The target was profilin-1B from Acanthamoeba castellanii.

Target sequence: SWQTYVDTNLVGTGAVTQAAILGLDGNTWATSAGFAVTPAQGTTLAGAFNNADAIRAGGFDLAGVHYVTLRADDRSIYGKKGAAGVITVKTSKAILVGVYNEKIQPGTAANVVEKLADYLIGQGF

Starting antibody Fv, numbered sequentially along each chain: VH: QVQLVQSGAEVKKPGASVKVSCKAFGYTFTDDVIHWVRQAPGQGLEWVGWINPDNGNTNYAQKFQGRVTMTRDTSISTAYMELSRLRSDDTAVYYCARGRAESMALDIWGQGTMVTVSS VL: DIQMTQSPSSVSASVGDRVTIACRASESIDNFLNWYQQRPGKAPQLLIYAASNLHSGVPSRFSGSGSGTDFTLTINSLQPEDFATYYCQQNYKSRHTFGGGTKLEIK

Predicted complex (target, then binder):
């Protein structure tokens, strides 16, 4: 299930503290406990993979946290808040979201989220 | 309700080509990937490849690269597998199966299409 | 490609027995391992995905375990309908591979 990916392949690795999987329409398909991306936030994020100008200029919000955009292209959008941050990666079917705190290296979080994205893409999604 | 229905058995000579069809019912055809798996008589399962019906992207097992072509027609919810330059060891039942992203497993299988290659 | 080795290749058992079937991958595949059942003359059917998750409608007497390279399918209290061939499959790499199968026979 989509929840199994969140629980096992994202949060369960210890490389992210909160995680979600969204549809390309921005709606949440699965999420970790206490992590709630609103429909408006999901829609904004989903659109940013097609045109990132607004989030490059102004950042973006997820689950009550504002992030400064560090990277944005058609596959990956990374945001930062101090030493914490968020990794988001788009596949042909879904958007993967992983939040890391100051105790986690950003590269470690990125590797885990990107690895799951590579897996989904490699399976035709 | 959800099912995959394949075309009928084929008898071919070595060197010919065969095209097997797989029609999807009861779900949105473009939401999931279609895999092809074959089974020679008395043998195990062998993965041939997959096609994503939404965008047409494919991935083939190395031994079939250059001989297999997978296509689809989304207007009739049908996937196709064409195997060319047939050999006697291509004799097998060819299955299509639905691959779900949530499980990465083949949860619905077609009934199989027997392809016999003989001189 | 990742080699999947199943053992035993066949097993005879009686109704009510507990049966285990092993599957070994040539390299770590994390938990990306599925199990299928194929009754004679029929298409395969999904039993277990992601090493341990029962597919919808699969009886609870089936269970899967393992991660990395070593995986097990267990059937508790074998029933007459369980006599079939069982296949493992890795979906860790984009090119999938199946194990050679384990034929479960009544006796």
């Amino acid at each position: 299930s989509w929840q199994t990916y969140v629980d096992t392949n994202l949060v369960g690795t210890g490389a992210v503290t909160q995680a979600a999987i969204l549809g390309l329409d921005g709606n949440t398909w699965a999420t970790s406990a206490g992590f709630a991306v609103t429909p408006a936030q999901g829609t904004t994020l989903a659109g940013a993979f097609n045109n990132a100008d607004a989030i490059r200029a102004g950042g973006f919000d997820l689950a009550g946290v504002h992030y400064v955009t560090l990277r944005a292209d058609d596959r990956s959008i990374y945001g930062k808040k101090g030493a914490a941050g968020v990794i988001t990666v788009k596949t042909s079917k879904a958007i993967l979201v992983g939040v890391y705190n100051e105790k986690i290296q950003p590269g470690t979080a990125a590797n885990v989220v990107e690895k799951l994205a590579d897996y989904l893409i490699g399976q035709g999604f | 309700q959800v099912q995959l229905v394949q075309s009928g058995a084929e008898v071919k000579k070595p060197g010919a080509s065969v095209k097997v069809s797989c029609k999807a019912f009861g779900y949105t055809f473009t939401d999931d990937v279609i895999h092809w798996v074959r089974q020679a008589p008395g043998q195990g399962l062998e993965w041939v490849g997959w096609i994503n019906p939404d965008n047409g992207n494919t991935n083939y097992a190395q031994k079939f690269q250059g001989r297999v072509t997978m296509t689809r027609d989304t207007s009739i919810s049908t996937a196709y597998m064409e195997l060319s330059r047939l050999r006697s060891d291509d004799t097998a039942v060819y299955y299509c199966a639905r691959g779900r992203a949530e499980s990465m497993a083949l949860d619905i299988w077609g009934q199989g299409t027997m392809v016999t290659v003989s001189s | 490609d990742i080699q999947m080795t199943q053992s035993p290749s066949s097993v005879s058992a009686s109704v009510g027995d507990r049966v285990t079937i092993a599957c070994r991958a040539s390299e770590s595949i994390d938990n990306f391992l599925n199990w299928y059942q194929q009754r004679p003359g029929k298409a395969p059917q999904l039993l277990i995905y992601a090493a341990s998750n029962l597919h919808s409608g699969v009886p609870s007497r089936f269970s899967g375990s393992g991660s990395g390279t070593d995986f097990t399918l267990t059937i508790n209290s074998l029933q007459p309908e369980d006599f079939a061939t069982y296949y493992c499959q890795q979906n860790y790499k984009s090119r999938h591979t199946f194990g050679g199968g384990t034929k479960l026979e009544i006796k």

Every structure and outcome described here reflects how a computational model saw the interface, and none was measured in a laboratory.

The first variant carried VL Y92F. This CDR-L3 tyrosine had only grazed the target's Lys115, Tyr119 and Gln123. Predicted affinity stayed about the same, and the starting design was kept. Phe92 still brushed Tyr119 and Gln123, which suggested that the hydroxyl group of this peripheral residue had contributed little.

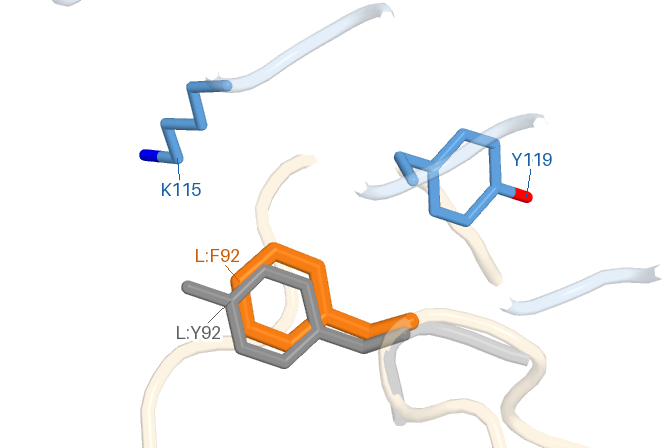
VL Y92F is shown beside target Lys115 and Tyr119, with the old side chain in gray, the new one in orange and the target's residues in blue. Only one of the repeated predictions is pictured each time, with dashes for its possible hydrogen bonds; the description keeps to bonds found in a majority of the models.

The mutation VL H96Q replaced a CDR-L3 histidine that had both hydrogen-bonded to target Gln123 and rested against it. Predicted affinity decreased slightly. Gln96 preserved the hydrogen bond but not the packing, and several backbone hydrogen bonds shifted elsewhere. A flexible amide can imitate the polar chemistry of histidine, but it probably offered Gln123 a poorer surface than the flat ring.

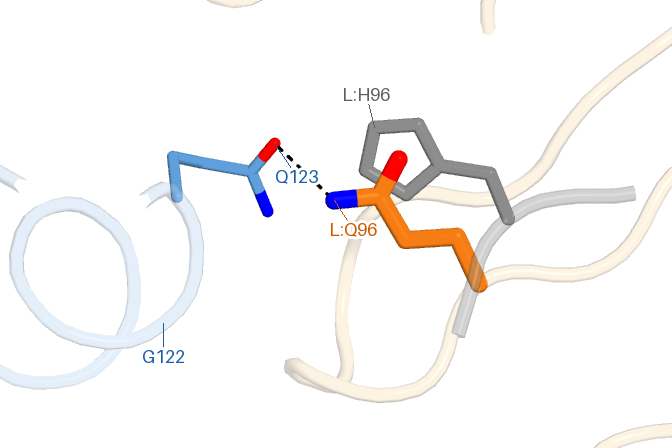
VL H96Q is shown with target Gly122 and Gln123.

The next variant combined VH N59T and VH E102Y. Asn59, in CDR-H2, had lain just within reach of target Gly122. Glu102, in CDR-H3, had packed against target Ser1 and Trp2 and formed a backbone-to-backbone hydrogen bond with Ser1. Predicted affinity decreased sharply, and the antibody could no longer be placed reliably on the target. A bulky ring may have fitted poorly beside the target's N-terminus, although the effects of the two mutations could not be separated.

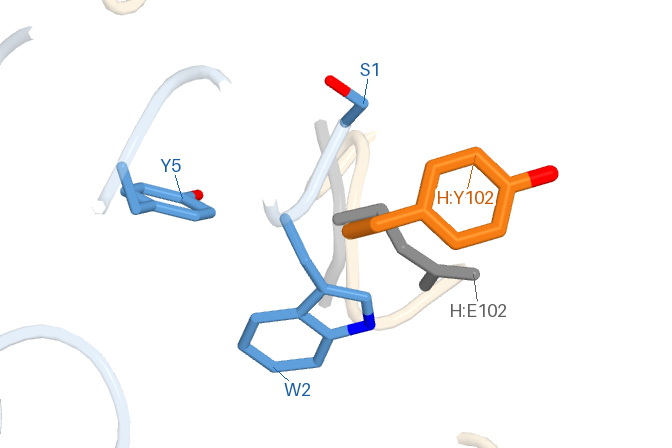
VH E102Y is shown with target Ser1, Trp2 and Tyr5.

VL N31Q and VL K93L were then made together. Asn31, in CDR-L1, had lightly touched target Thr8 and Asn9, while Lys93, in CDR-L3, had hydrogen-bonded through its backbone to target Gln123. There was little change in predicted affinity, so the starting design remained the best design so far. Gln31 skimmed Thr8, and Leu93 kept the bond to Gln123. A contact made by the main chain can survive a very different side chain, which probably explained the tolerance at position 93.

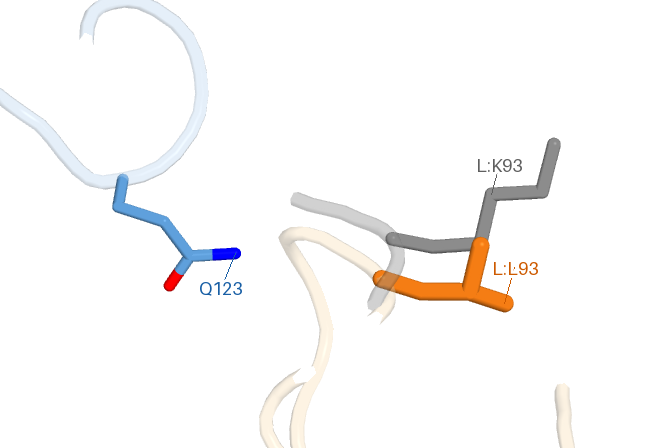
VL K93L is shown with target Gln123.

Another variant paired VH W50T with VH E102Q. Trp50, in CDR-H2, had lain against target Gln123 and Gly124, and Glu102 against target Ser1 and Trp2. Predicted affinity increased, and this variant became the best design so far. Thr50 made no consistent contact, whereas Gln102 retained the packing and backbone hydrogen bond of the similarly shaped glutamate. The framework residue VL Tyr49 gained a hydrogen bond to the backbone of target Ser1, but other contacts disappeared, including that of VH Val33 with target Gly124. The contacts did not clearly explain the gain, and neither mutation could be credited alone.

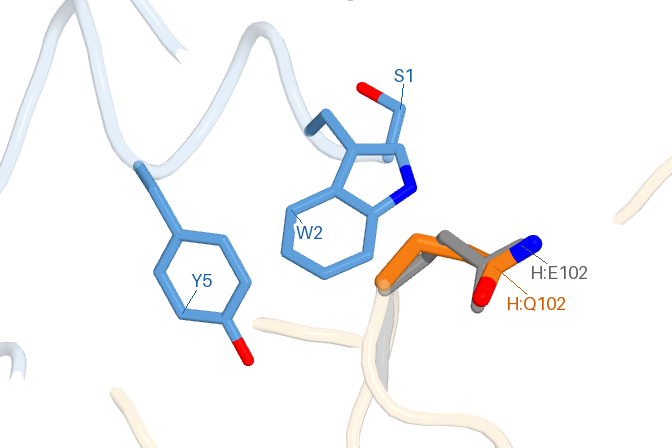
VH E102Q is shown with target Ser1, Trp2 and Tyr5.

On this background, VH Q102F and VH S103W altered neighboring positions in CDR-H3. Gln102 had held target Ser1 and Trp2, and Ser103 had made glancing contact with target Ser1 and Tyr5. The result was a large decrease in predicted affinity. No dependable binding arrangement emerged, so the new contacts were unknown. Adjacent aromatic side chains may have been too large for the loop to settle against the N-terminus.

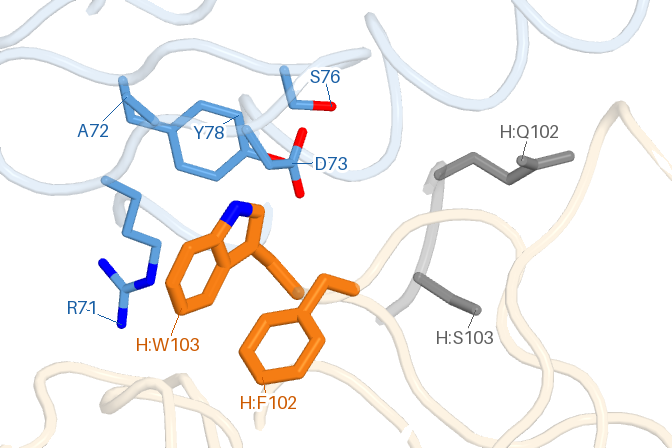
VH Q102F and VH S103W are shown with target Arg71, Ala72, Asp73, Ser76 and Tyr78, with the old binder superimposed on the new pose.

VL F32Y added a hydroxyl group to a CDR-L1 phenylalanine that had leaned on target Tyr119. Predicted affinity was essentially unchanged, and the mutation was not carried forward. Tyr32 kept that packing and hydrogen-bonded to target Asn9, while VH Asp31 gained a salt bridge with target Lys93. Polar groups give up interactions with water when they pair, which may be why the additional bonds brought no net benefit.

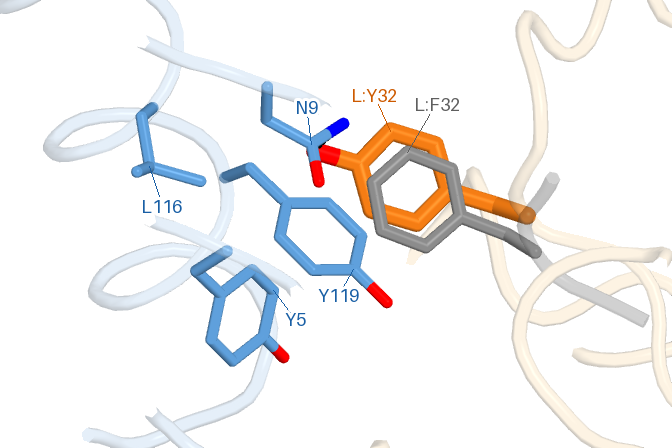
VL F32Y is shown with target Tyr5, Asn9, Leu116 and Tyr119.

The following variant combined VH V33N with VH Q102E, a return to glutamate. Val33, in CDR-H1, had packed against Phe125, the target's last residue, and Gln102 against target Ser1 and Trp2. Predicted affinity increased, making this the best design so far, with Asn33, Thr50 and Glu102 in VH. Asn33 stayed against Phe125 and added a hydrogen bond to the backbone of target Gln123, while Glu102 made the same contacts as glutamine. An amide that satisfied a backbone group without sacrificing packing was a plausible source of the gain, although this pair alone could not establish it.

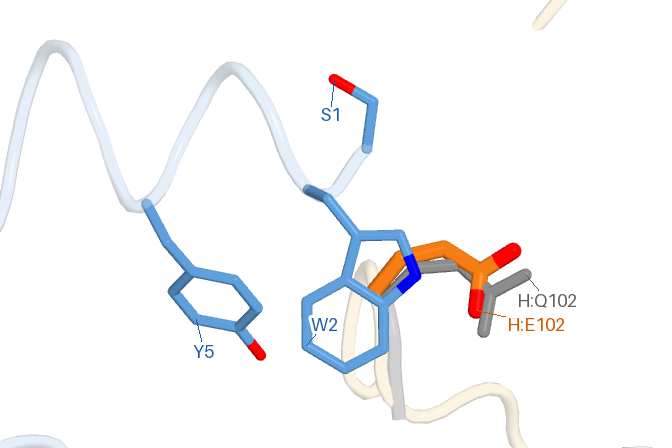
VH Q102E is shown with target Ser1, Trp2 and Tyr5.

VH E102H and VL F32L changed both chains at once. Glu102 had engaged target Ser1 and Trp2, and Phe32 had met target Tyr119. Predicted affinity decreased greatly, and the position of the antibody became uncertain. Like tyrosine and phenylalanine before it, histidine placed a ring at VH position 102, strengthening the suspicion that rings fitted badly there. The loss of aromatic packing at VL position 32 could also have contributed.

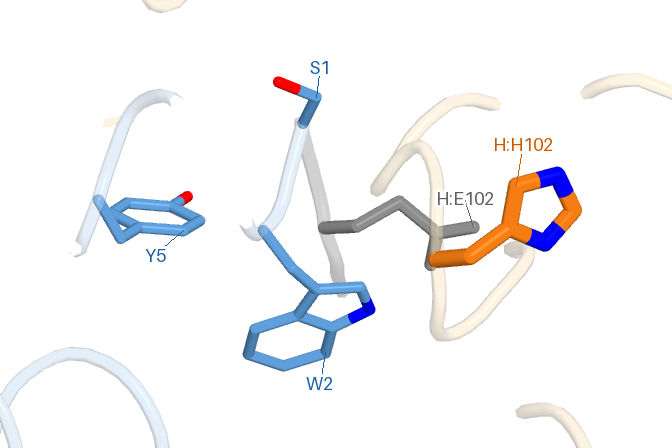
VH E102H is shown with target Ser1, Trp2 and Tyr5.

Next came VH A101W with VL N31Q. Ala101, in CDR-H3, had sat against target Trp2 and Phe125, with its backbone hydrogen-bonded to target Tyr5. In the best design so far, Asn31 had hydrogen-bonded to target Asn9. A steep decrease in predicted affinity followed. Both hydrogen bonds survived, and Trp101 reached further to target Trp29, Lys93, Ala94 and Leu120, but VH Asn33 lost its packing against Phe125. Because N31Q had appeared earlier in a neutral variant, the tryptophan was the likelier cause. Its wider contacts may have reflected crowding where the two ends of the target chain met.

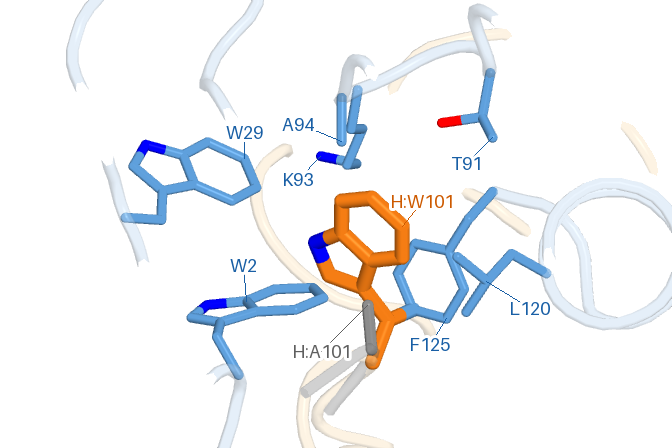
VH A101W is shown with target Trp2, Trp29, Thr91, Lys93, Ala94, Leu120 and Phe125.

VL N31Y and VL S94L each introduced a larger side chain. Asn31 had bonded to target Asn9, and Ser94, in CDR-L3, had only brushed target Gly122 and Gln123. Predicted affinity decreased. Tyr31 kept the hydrogen bond and packed against target Thr8 and Asn9, and Leu94 settled against Gln123. Meanwhile, the backbone hydrogen bond to Gln123 passed from VL Lys93 to VL Tyr92, and VL Tyr49 lost its packing against target Ser1. The added bulk may have displaced CDR-L3, but with contacts also gained elsewhere, the cause remained unclear.

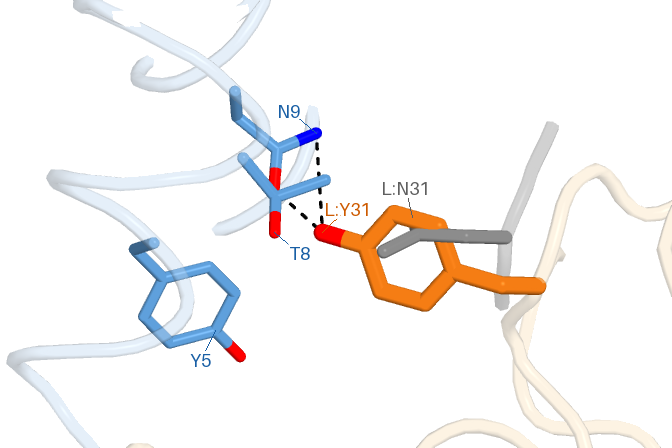
VL N31Y is shown with target Tyr5, Thr8 and Asn9.

VH T50W put tryptophan back in place of a threonine that had made no lasting contact with the target. Predicted affinity increased slightly, and the variant became the best design so far. Trp50 again covered target Gln123 and Gly124, although VH Met104 lost contact with target Leu120. Glycine leaves its backbone accessible, and the broad indole ring probably suited that surface. The earlier gain that accompanied the removal of Trp50 may therefore have come from E102Q, or depended on the surrounding residues.

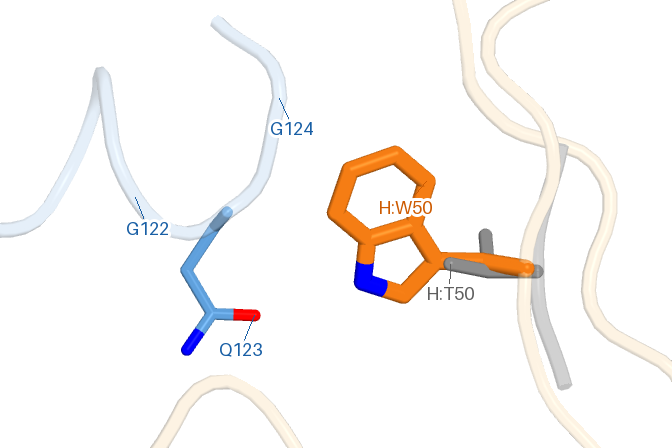
VH T50W is shown with target Gly122, Gln123 and Gly124.

VH L106F was then combined with VL F32Y. Leu106, in CDR-H3, had made no persistent target contact, and Phe32 had packed against target Tyr119. Predicted affinity held roughly level, and neither mutation was retained. Phe106 also failed to engage the target, while Tyr32 kept its packing and again hydrogen-bonded to target Asn9. As in the earlier background, that bond appeared to add little.

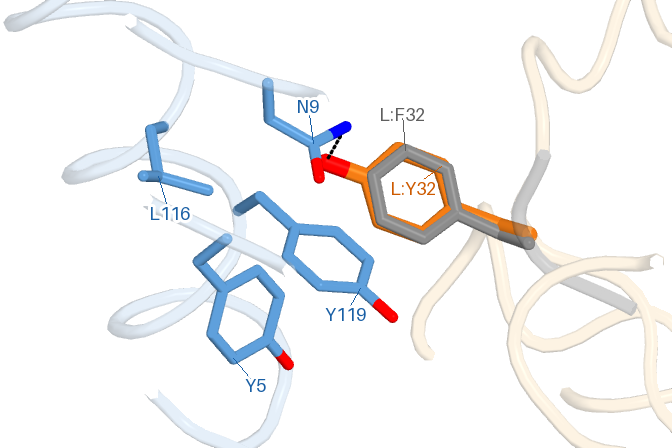
VL F32Y is shown among target Tyr5, Asn9, Leu116 and Tyr119.

The mutations VH G99M and VL F32M placed a methionine in each chain. Gly99, in CDR-H3, had scarcely reached target Phe125, and Phe32 had rested on target Tyr119. No appreciable change in predicted affinity resulted, and the best design so far was kept. Met99 remained at the fringe of Phe125, and Met32 took over the packing against Tyr119. VL position 32 thus seemed to accept a flexible nonpolar side chain in place of a ring.

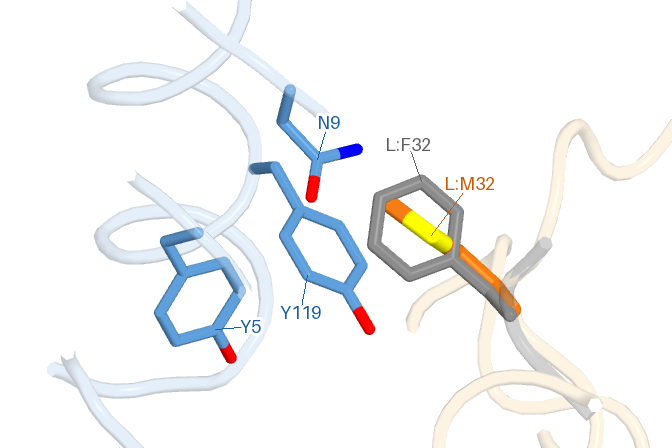
VL F32M is shown with target Tyr5, Asn9 and Tyr119.

A further variant joined VH W50K to VH R100M. Trp50 had covered target Gln123 and Gly124, and Arg100, in CDR-H3, had grazed target Phe125. Predicted affinity decreased by a wide margin. Lys50 hydrogen-bonded to Gln123 but did not reproduce the packing, Met100 still only grazed Phe125, and VL Asn91 lost its side-chain hydrogen bond to target Tyr119. Threonine at position 50 had cost little, so the missing ring seemed an insufficient explanation. Partial burial of the lysine's charge, or the loss of a structural role for Arg100, may have mattered more.

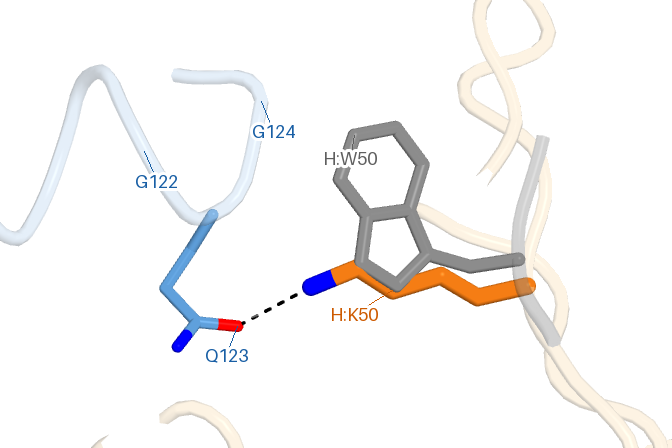
VH W50K is shown with target Gly122, Gln123 and Gly124.

The best design overall was the variant produced by VH T50W: VH: QVQLVQSGAEVKKPGASVKVSCKAFGYTFTDDNIHWVRQAPGQGLEWVGWINPDNGNTNYAQKFQGRVTMTRDTSISTAYMELSRLRSDDTAVYYCARGRAESMALDIWGQGTMVTVSS VL: DIQMTQSPSSVSASVGDRVTIACRASESIDNFLNWYQQRPGKAPQLLIYAASNLHSGVPSRFSGSGSGTDFTLTINSLQPEDFATYYCQQNYKSRHTFGGGTKLEIK

Because VH positions 50 and 102 had returned to their original residues, it differed from the starting design only by VH V33N. Its interface was modelled with confidence, and its predicted affinity was far higher than at the start. This comparison isolated the benefit of Asn33, most plausibly due to its hydrogen bond with the backbone of target Gln123.

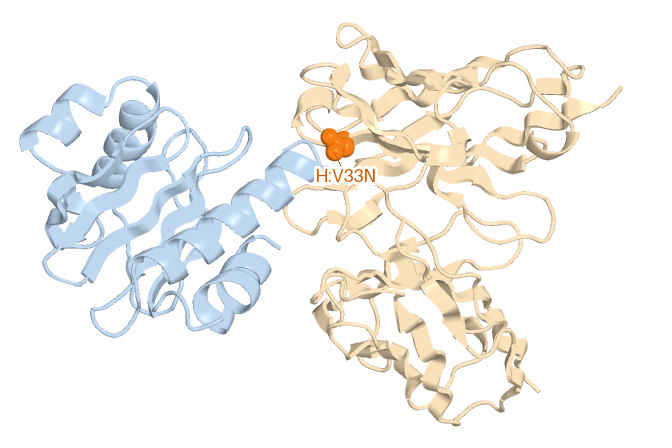
The whole final complex is shown with the target in pale blue, the binder in pale orange and the side chain that differs from the start, VH Asn33, as orange spheres.

The predictions favored a binder that held both ends of the profilin chain. At the C-terminal end, they preferred the small polar VH Asn33 to valine, as it could bond to the backbone of target Gln123 while packing against Phe125. VH Trp50 supplied a broad surface for a slight advantage, VH Asn52 bonded to the backbone of target Gly124, and the nonpolar VH Met104 lay against target Tyr119, Gln123 and Phe125. VL Asn91, VL His96 and the backbone of VL Lys93 provided hydrogen bonds to Gln123, and the acidic VL Asp30 paired with target Lys115. At VL position 32, phenylalanine, tyrosine and methionine all served against target Tyr119.

At the N-terminal end, the predictions favored a small residue at VH position 101 and glutamate or glutamine at VH position 102. They disfavored variants with rings at VH positions 101 to 103, with VH Lys50 and Met100 together, or with added bulk at both VL positions 31 and 94, although all of these warnings came from paired mutations. Replacing VL His96 with glutamine carried a slight cost. Extra contacts alone did not reliably increase predicted affinity, and the clearest gain came from a compact side chain that added a hydrogen bond while keeping its place against target Phe125.